# Reviewing a minibinder interface with Vibrio cytochrome c

The target was cytochrome c from Vibrio.

Target sequence: MRKLIITLLLPVSLTSMAAGFESDIKARQDAFSGIKDNVEMVGEMLESGKFDWAKLETYGSALTQHASVLENHFPEGSQAGSDAKAAIWKNYDKFSMGLEKLNTGFNTFYTAAKAQDQAALVAGFKDATGTCKACHRKFRAK

Starting minibinder: SPEEERLALFERMVINNQRKMARIQRLMQEEEPNVDFVLMTFDRLQQNLAMLEQEYRDDKNERIQRIIREIRRRVEILRRAVREFVRENR

Predicted structure:
Amino acid sequence: MRKLIITLLLPVSLTSMAAGFESDIKARQDAFSGIKDNVEMVGEMLESGKFDWAKLETYGSALTQHASVLENHFPEGSQAGSDAKAAIWKNYDKFSMGLEKLNTGFNTFYTAAKAQDQAALVAGFKDATGTCKACHRKFRAK
Amino acid sequence: SPEEERLALFERMVINNQRKMARIQRLMQEEEPNVDFVLMTFDRLQQNLAMLEQEYRDDKNERIQRIIREIRRRVEILRRAVREFVRENR
Repeated sequence: MRKLIITLLLPVSLTSMAAGFESDIKARQDAFSGIKDNVEMVGEMLESGKFDWAKLETYGSALTQHASVLENHFPEGSQAGSDAKAAIWKNYDKFSMGLEKLNTGFNTFYTAAKAQDQAALVAGFKDATGTCKACHRKFRAK
Repeated sequence: SPEEERLALFERMVINNQRKMARIQRLMQEEEPNVDFVLMTFDRLQQNLAMLEQEYRDDKNERIQRIIREIRRRVEILRRAVREFVRENR
């Protein structure tokens, strides 16, 4: 492995003010709500057996967008006044990987919707929703 | 303030890019590395950089622009390392 990559250090010290976390909490709550709503709509369509590919594309686009927002709205210290469990920040690398797996699953679903590939669509959706359930139980308080 | 929130978000995105780069380096050094997981994490790194560039492209803060350029440079170096890693672990 190249030593240059191992020594990558970025000066991240910015003139950051002590801002509250209200916008981060709002952003992640809205993203989770959007994911829930779109997953429910997809689930209903799959149960019906009548696939509207244009709607599935719209749902896939929304799902990937919401998942991408989540990765940047869990700063340390933002647990207070939210449903988030402390385990998120104790195991942030694992939590972050869970969000990445979720995003990957939604992108697989979105790609399958654009290609009108029913088998890939169903498989991608099941993988993504399995990730949702595991992360939700592990990292969100009721 | 809106400007303080904007700078705080920038800092979070930079920190997350650094975490992803460090994770990729660690994953590539594992005794039995998972090539698919390296590729997944690198894809997410590229998407996070694209979001950072889009969000701050027209920001006139010179320090922000310098940091974005440096991240871009390091991601390109990492891209080459990941390509070599994939070739070695096929």

Every structure and effect on binding here was computed rather than measured, with outcomes reflecting how a structure prediction model rated the interface.

## The target's N-terminal loop and the binder's second helix

Round 1 combined the binder mutations Ala8Arg and Arg63Glu. Ala8, in helix 1, had no steady target contact, while Arg63, in helix 3, hydrogen-bonded to the backbone of target Ser13 and lay against Leu14. The pair was far inferior to the start by the score and was dropped. The binder could no longer be placed reliably, leaving no contacts to show which charge change mattered.

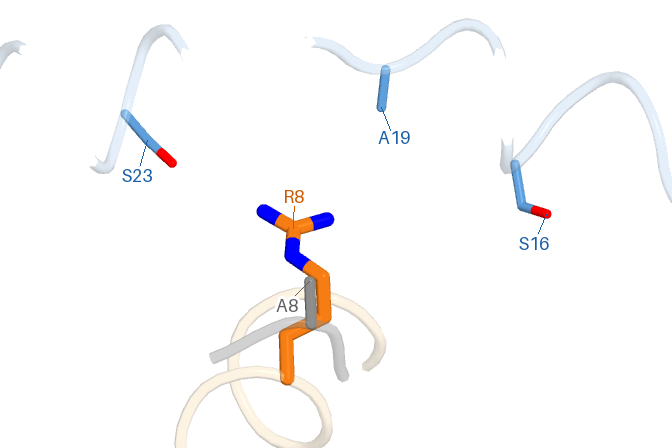
Ala8Arg is shown with the old side chain in gray, the new one in orange, and target Ser16, Ala19 and Ser23 in blue. The close-ups each come from a single predicted structure, whose polar contacts are dashed; a bond that most other predictions lack is treated as absent in the text.

Round 2 made Phe37Tyr and Met51Gln in helix 2. Phe37 had rested on target Met97, and Met51 had grazed Ser68 and Asn72. Computed binding went up, and both mutations entered the baseline. Tyr37 kept target Met97 and also reached Lys101, while Gln51 only brushed Asn72. Tyrosine may have suited this partly polar surface by adding a hydroxyl to the ring, but neither mutation was tested alone.

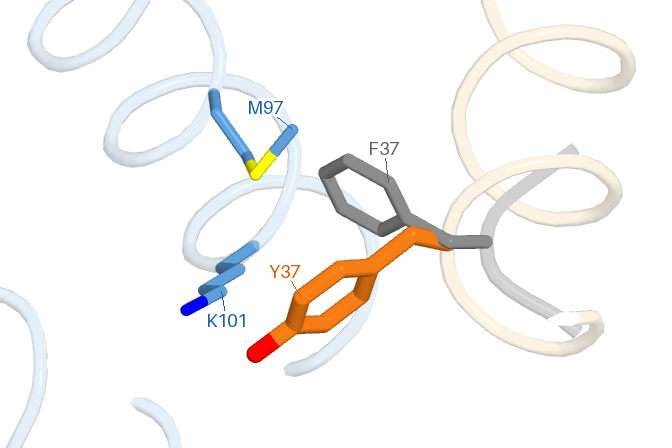
Phe37Tyr is shown with target Met97 and Lys101.

Round 3 stayed on helix 2 with Arg44Thr and Asn48Leu. Arg44 had formed a salt bridge with target Glu71, leaned on Glu100 and Asn103, and hydrogen-bonded to Asn103. Binder Asn48 had also bonded to Glu71. The change was predicted to be severely damaging and was discarded. No dependable binding arrangement emerged, plausibly because short threonine and nonpolar leucine could not replace the partners of that glutamate.

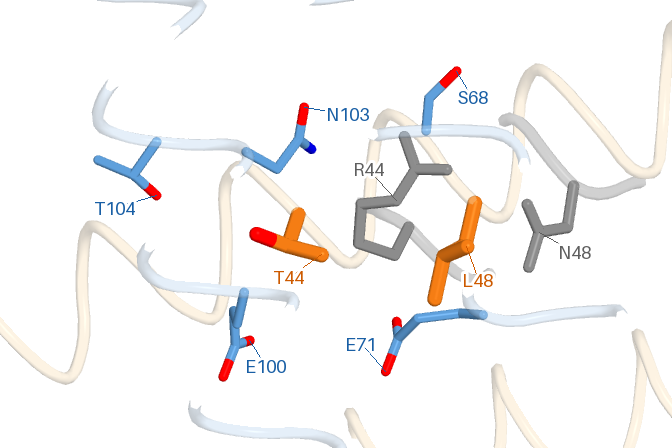
Arg44Thr and Asn48Leu appear beside target Glu71, Glu100 and Asn103.

Round 4 tested Arg44Lys alone, keeping a positive charge at the position facing target Glu71, Glu100 and Asn103. Computed binding went down sharply, so arginine stayed. Lysine still touched Glu100 but lost the Glu71 salt bridge and the Asn103 contacts. Charge alone was apparently insufficient: arginine's broad guanidinium group can donate hydrogen bonds to separated partners that lysine's compact amine struggles to span.

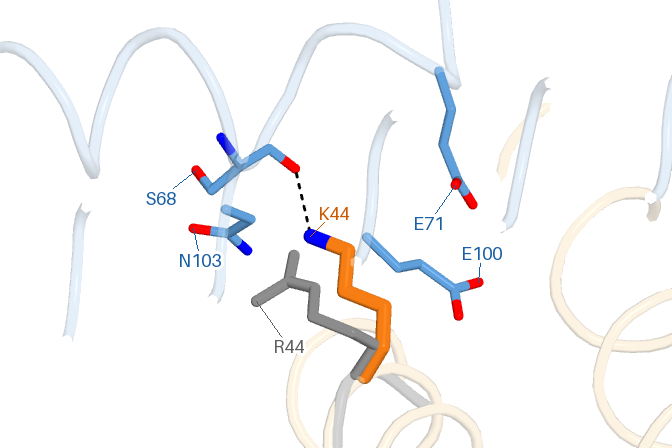
Arg44Lys is drawn with target Ser68, Glu71, Glu100 and Asn103.

## The target's acidic side chains

Round 5 introduced Ala22Leu and Arg23Ala in helix 1. Ala22 had no consistent partner. Arg23 had made salt bridges with target Asp93 and Glu100, hydrogen-bonded to Ser96 and lain along Met97. By the score, the variant was greatly inferior and was set aside. Its position on the target was uncertain. Removing arginine's polar network was the likelier cause, although the added bulk of leucine could have contributed.

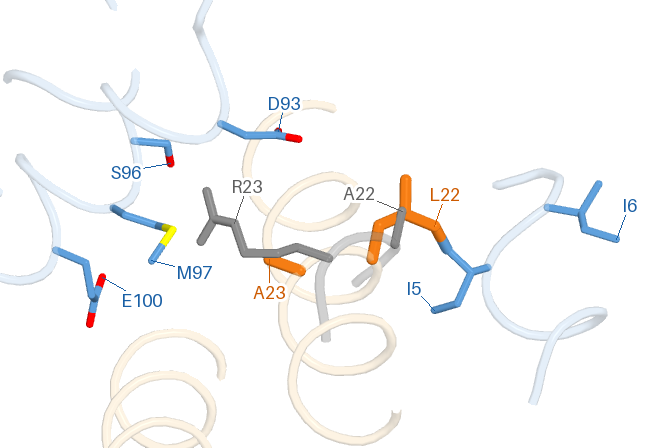
Arg23Ala and Ala22Leu are shown with target Ile5, Ile6, Asp93, Ser96, Met97 and Glu100.

Round 6 paired Arg12Leu with Met21Val, also in helix 1. Arg12 had formed a salt bridge with target Asp24 and rested against Pro75, while Met21 had touched target Ile6. These mutations were predicted to be highly damaging, and the baseline held. No trustworthy complex was obtained. Leucine could not pair with the aspartate and valine had less reach than methionine, so either might have been responsible.

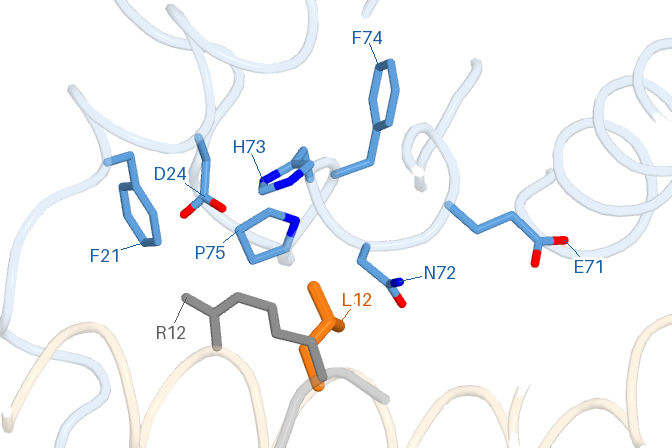
Arg12Leu appears among target residues including Phe21, Asp24 and Pro75.

Round 7 combined Arg44Lys with Arg63Tyr. Arg44 had engaged target Glu71, Glu100 and Asn103, whereas Arg63 in this baseline only skimmed the target loop from Pro11 to Leu14. Computed binding went down steeply, and neither mutation was kept. The model found no convincing placement. Because Arg44Lys had been so costly alone, the result said little about the tyrosine.

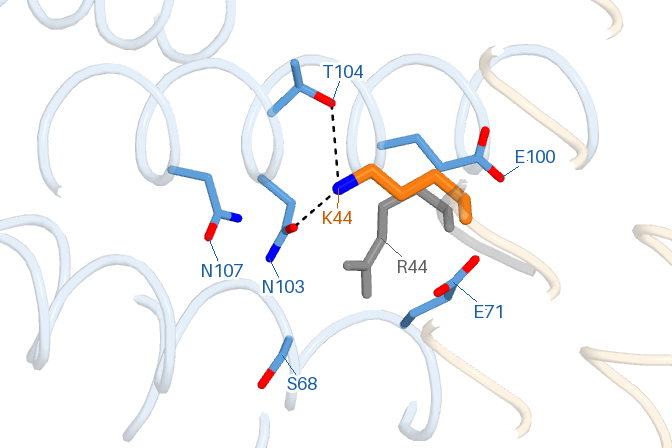
Arg44Lys is shown near target Glu71, Glu100, Asn103 and Thr104.

Round 8 made Asn34Lys in a binder loop and Thr41Ser in helix 2. Asn34 had no lasting target contact, and Thr41 had hydrogen-bonded to target Glu100. The pair was superior by the score and became the baseline. Ser41 preserved the bond, Lys34 found no steady partner, and binder Asn16 lost its hydrogen bonds to target Glu71, Asn72 and Tyr92. These contacts did not explain the gain.

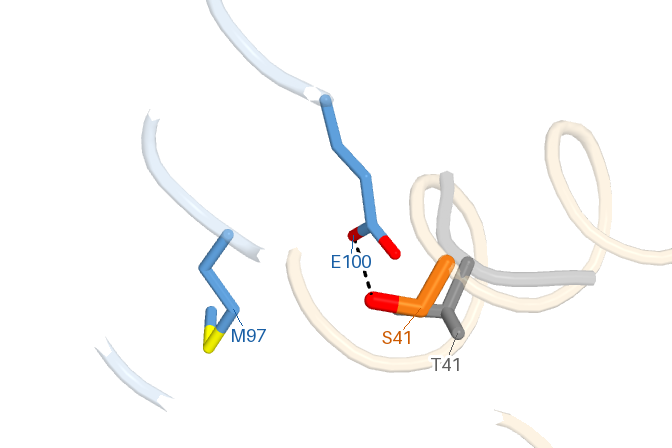
Thr41Ser is drawn beside target Met97 and Glu100.

Round 9 brought Ile15Val and Arg26Pro into helix 1. Ile15 had sat against target Val12, and Arg26 had formed a salt bridge with target Asp93. The combination was predicted to be damaging and was not retained. Neither new residue held a contact, and packing was also lost from binder Gln18, Arg23 and Gln25 to target Leu9, Met97 and Leu4, respectively. Besides removing a charge, proline may have distorted the helix, since it cannot donate a backbone hydrogen bond.

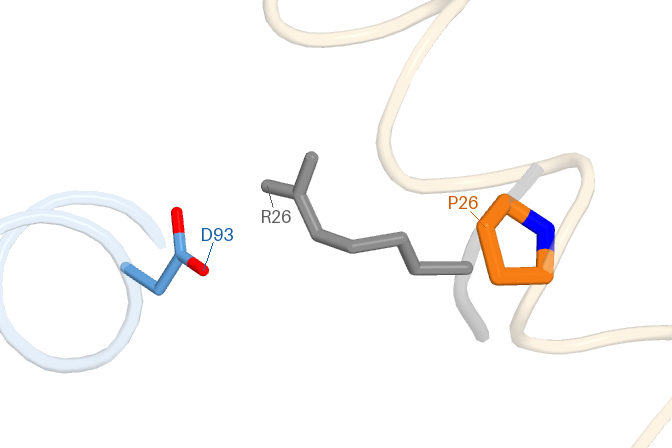
Arg26Pro is shown with target Asp93.

## Nonpolar surfaces at the target's N-terminus and Met97

Round 10 placed Arg63Glu and Arg79Ala in helix 3. Arg63 had hydrogen-bonded to the backbone of target Pro11 and Ser13 and touched Leu14, while Arg79 had no regular partner. Computed binding was essentially unchanged, and the baseline stayed. Neither replacement engaged the target. Binder Phe10 and Ile64 lost target Leu14, and binder Val14 lost Val12, but binder Asn16 regained its bond to Asn72. These loop contacts therefore seemed dispensable, casting suspicion on Ala8Arg in round 1, although the baseline then was different.

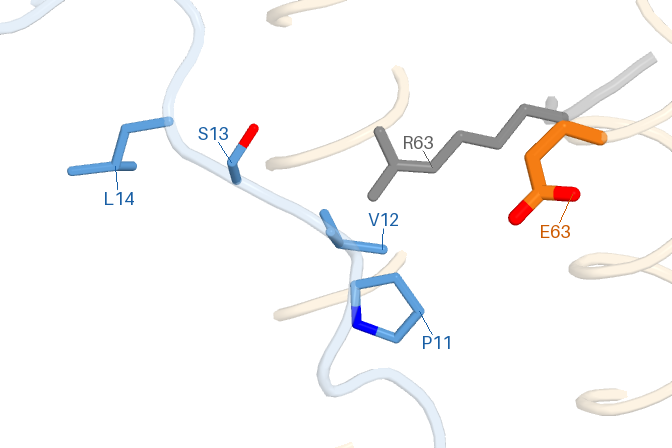
Arg63Glu appears with target Pro11, Val12, Ser13 and Leu14.

Round 11 made a single mutation, Leu27Met, at a helix 1 position that had only just reached target Met97. It was predicted to be advantageous and was carried forward. Met27 now settled against Met97. Its longer, unbranched side chain probably closed a gap, adding nonpolar contact with a target residue that binder Arg23 and Tyr37 also touched.

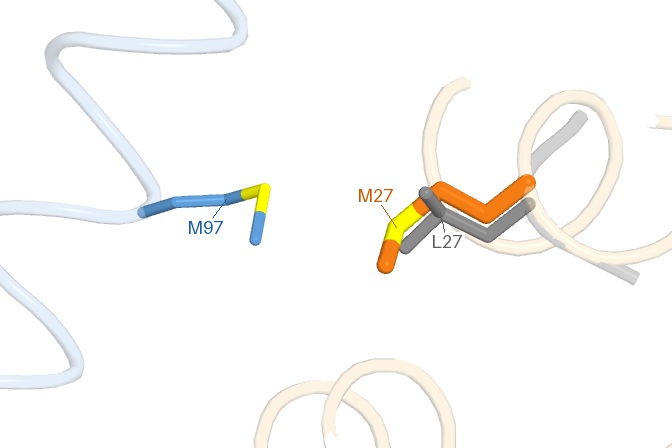
Leu27Met is shown beside target Met97.

Round 12 combined Glu11Arg in helix 1 with Arg74Ile in helix 3. Glu11 had rested on target Val12, and Arg74 on target Leu8 and Leu10. The result was inferior by the score and was dropped. Arg11 merely grazed target Leu14 and Met17, Ile74 met Ile6 and Leu8, and binder Leu7 lost Leu14. A looser fit along this target segment was a possible cause, but the mutations' effects could not be separated.

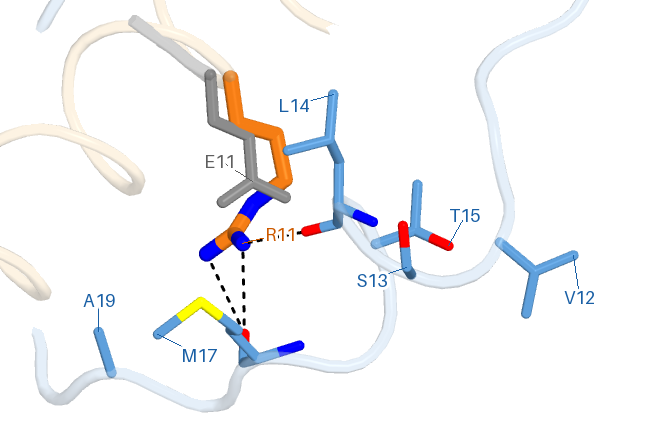
Glu11Arg is drawn with target residues including Val12, Leu14 and Met17.

## Binder helices 1 and 2 near target Glu71, Tyr92 and Val12

Round 13 made Met13Lys and Arg19Glu in helix 1, where the old residues had lain against target Asn72 and Tyr92, respectively. Computed binding went down by a wide margin, leaving the baseline in place. Lys13 retained Asn72, Glu19 scarcely reached Tyr92, and binder Met40 gained contact with target Met97. Glutamate may have been both too short to cover the tyrosine and repelled by nearby target Glu76, though a cost from lysine could not be excluded.

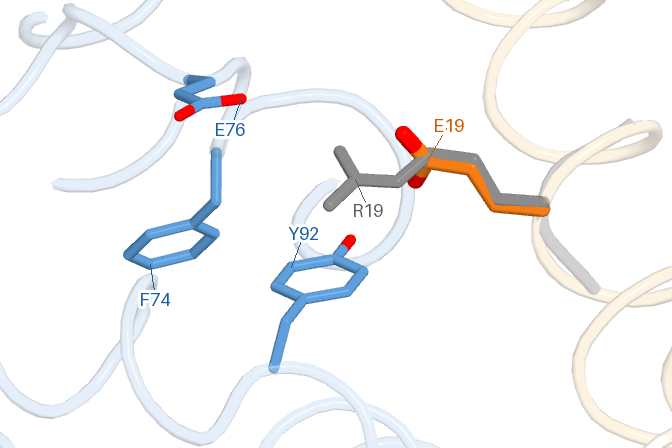
Arg19Glu is shown with target Phe74, Glu76 and Tyr92.

Round 14 tried Arg44Tyr with Ile77Phe. Arg44 had held its salt bridge to target Glu71 and hydrogen bonds to Ser68 and Asn103, while Ile77, in helix 3, had no stable contact. The variant was much inferior by the score and was rejected. Tyr44 lay against target Glu100 and Asn103 without those polar bonds, and Phe77 brushed Ile6. Binder Asn48 and Gln51 lost their bonds to target Glu71 and Ser68, although binder Lys20 gained one to Ser96. As with lysine, packing apparently could not replace arginine's network.

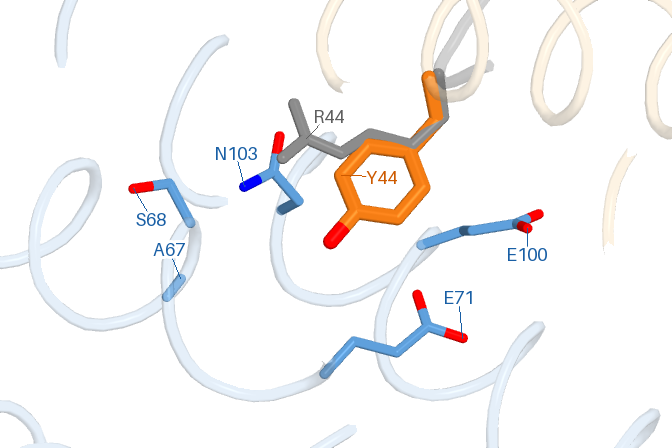
Arg44Tyr appears beside target Ser68, Glu71, Glu100 and Asn103.

Round 15 introduced Asn16Leu and Arg23Met. Asn16, in helix 1, had hydrogen-bonded to target Tyr92 and the Glu71 backbone. Arg23 had touched target Asp93 and Met97, bonded to Ser96 and paired with Glu100. The mutations were predicted to be very damaging and were not kept. Leu16 rested on target Asn72, and Met23 on Ser96, Met97 and Glu100, while binder Glu11, Arg12 and Met40 each lost some packing. The nonpolar replacements probably covered polar target groups without satisfying them.

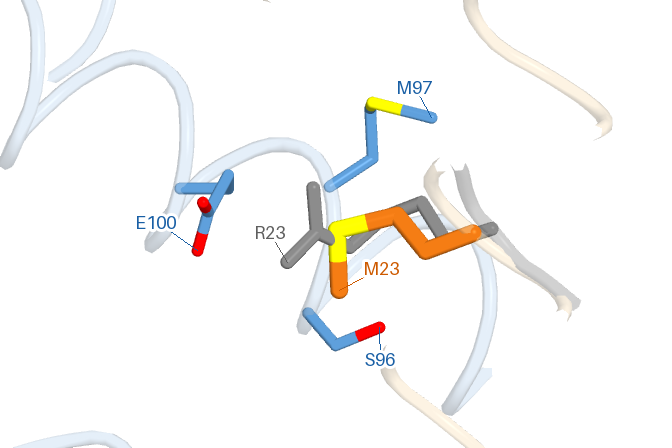
Arg23Met is shown with target Ser96, Met97 and Glu100, with the old binder laid onto the new pose.

Round 16 tested Ile15Val alone, at a position that in this baseline only lightly touched target Val12. It was predicted to be tolerated, with no clear change, and the baseline was retained. Valine made the same glancing contact, and binder Asn16 gained packing against target Glu71. The missing methyl group seemed unimportant, suggesting that Arg26Pro had caused the decline in round 9.

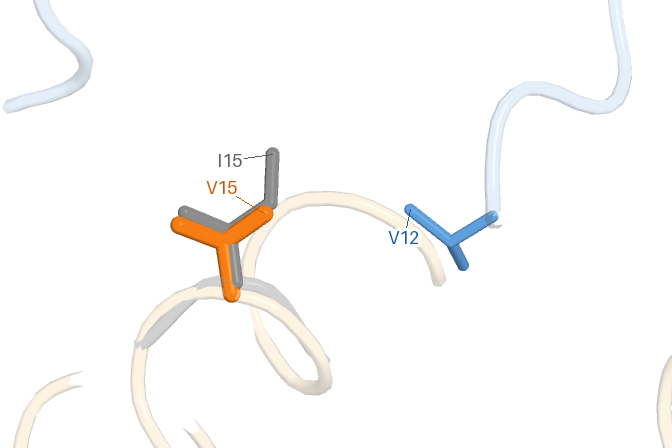
Ile15Val is drawn with target Val12.

## The whole interface

The best design came from round 11 and was far superior to the start by the score, with a confidently predicted interface. It carried Leu27Met, Asn34Lys, Phe37Tyr, Thr41Ser and Met51Gln.

Final design: SPEEERLALFERMVINNQRKMARIQRMMQEEEPKVDYVLMSFDRLQQNLAQLEQEYRDDKNERIQRIIREIRRRVEILRRAVREFVRENR

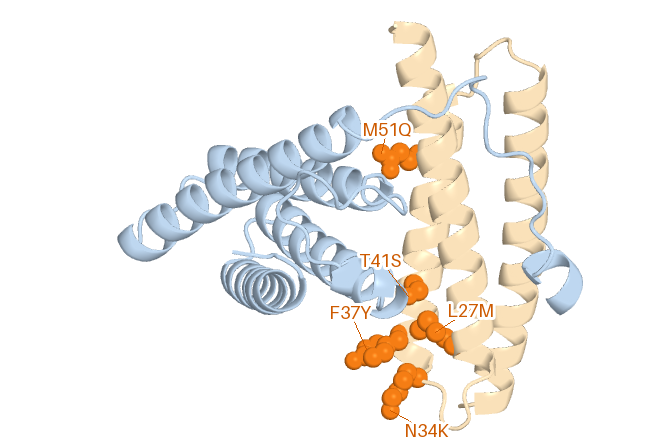
The final complex is shown with the target in pale blue, the binder in pale orange, and side chains that differ from the start as orange spheres.

The predictions favored a binder whose first two helices met the target's acidic surface with positive charges and hydrogen-bond donors. The clearest preference was for arginine at binder position 44, linking target Ser68, Glu71 and Asn103, where even lysine fell far short. Paired mutations gave less direct support for binder Arg23 at target Ser96 and Glu100, Arg12 at Asp24, Arg19 at Tyr92 and Arg26 at Asp93, and for the amides of binder Asn16 and Asn48 near Glu71. Binder Lys20 also bridged target Glu71 and Glu100 but was never varied.

Around target Met97, the predictions favored flexible nonpolar packing from methionine at binder position 27. Tyrosine at 37 and serine at 41 belonged to favorable pairs and preserved their predecessors' contacts. Binder positions 15, 63 and 79 appeared more forgiving. The changes to avoid, on this computed evidence, were replacing Arg44, exchanging the central polar residues for nonpolar ones and, less certainly, placing an acid at position 19, an arginine at position 8 or a proline within helix 1.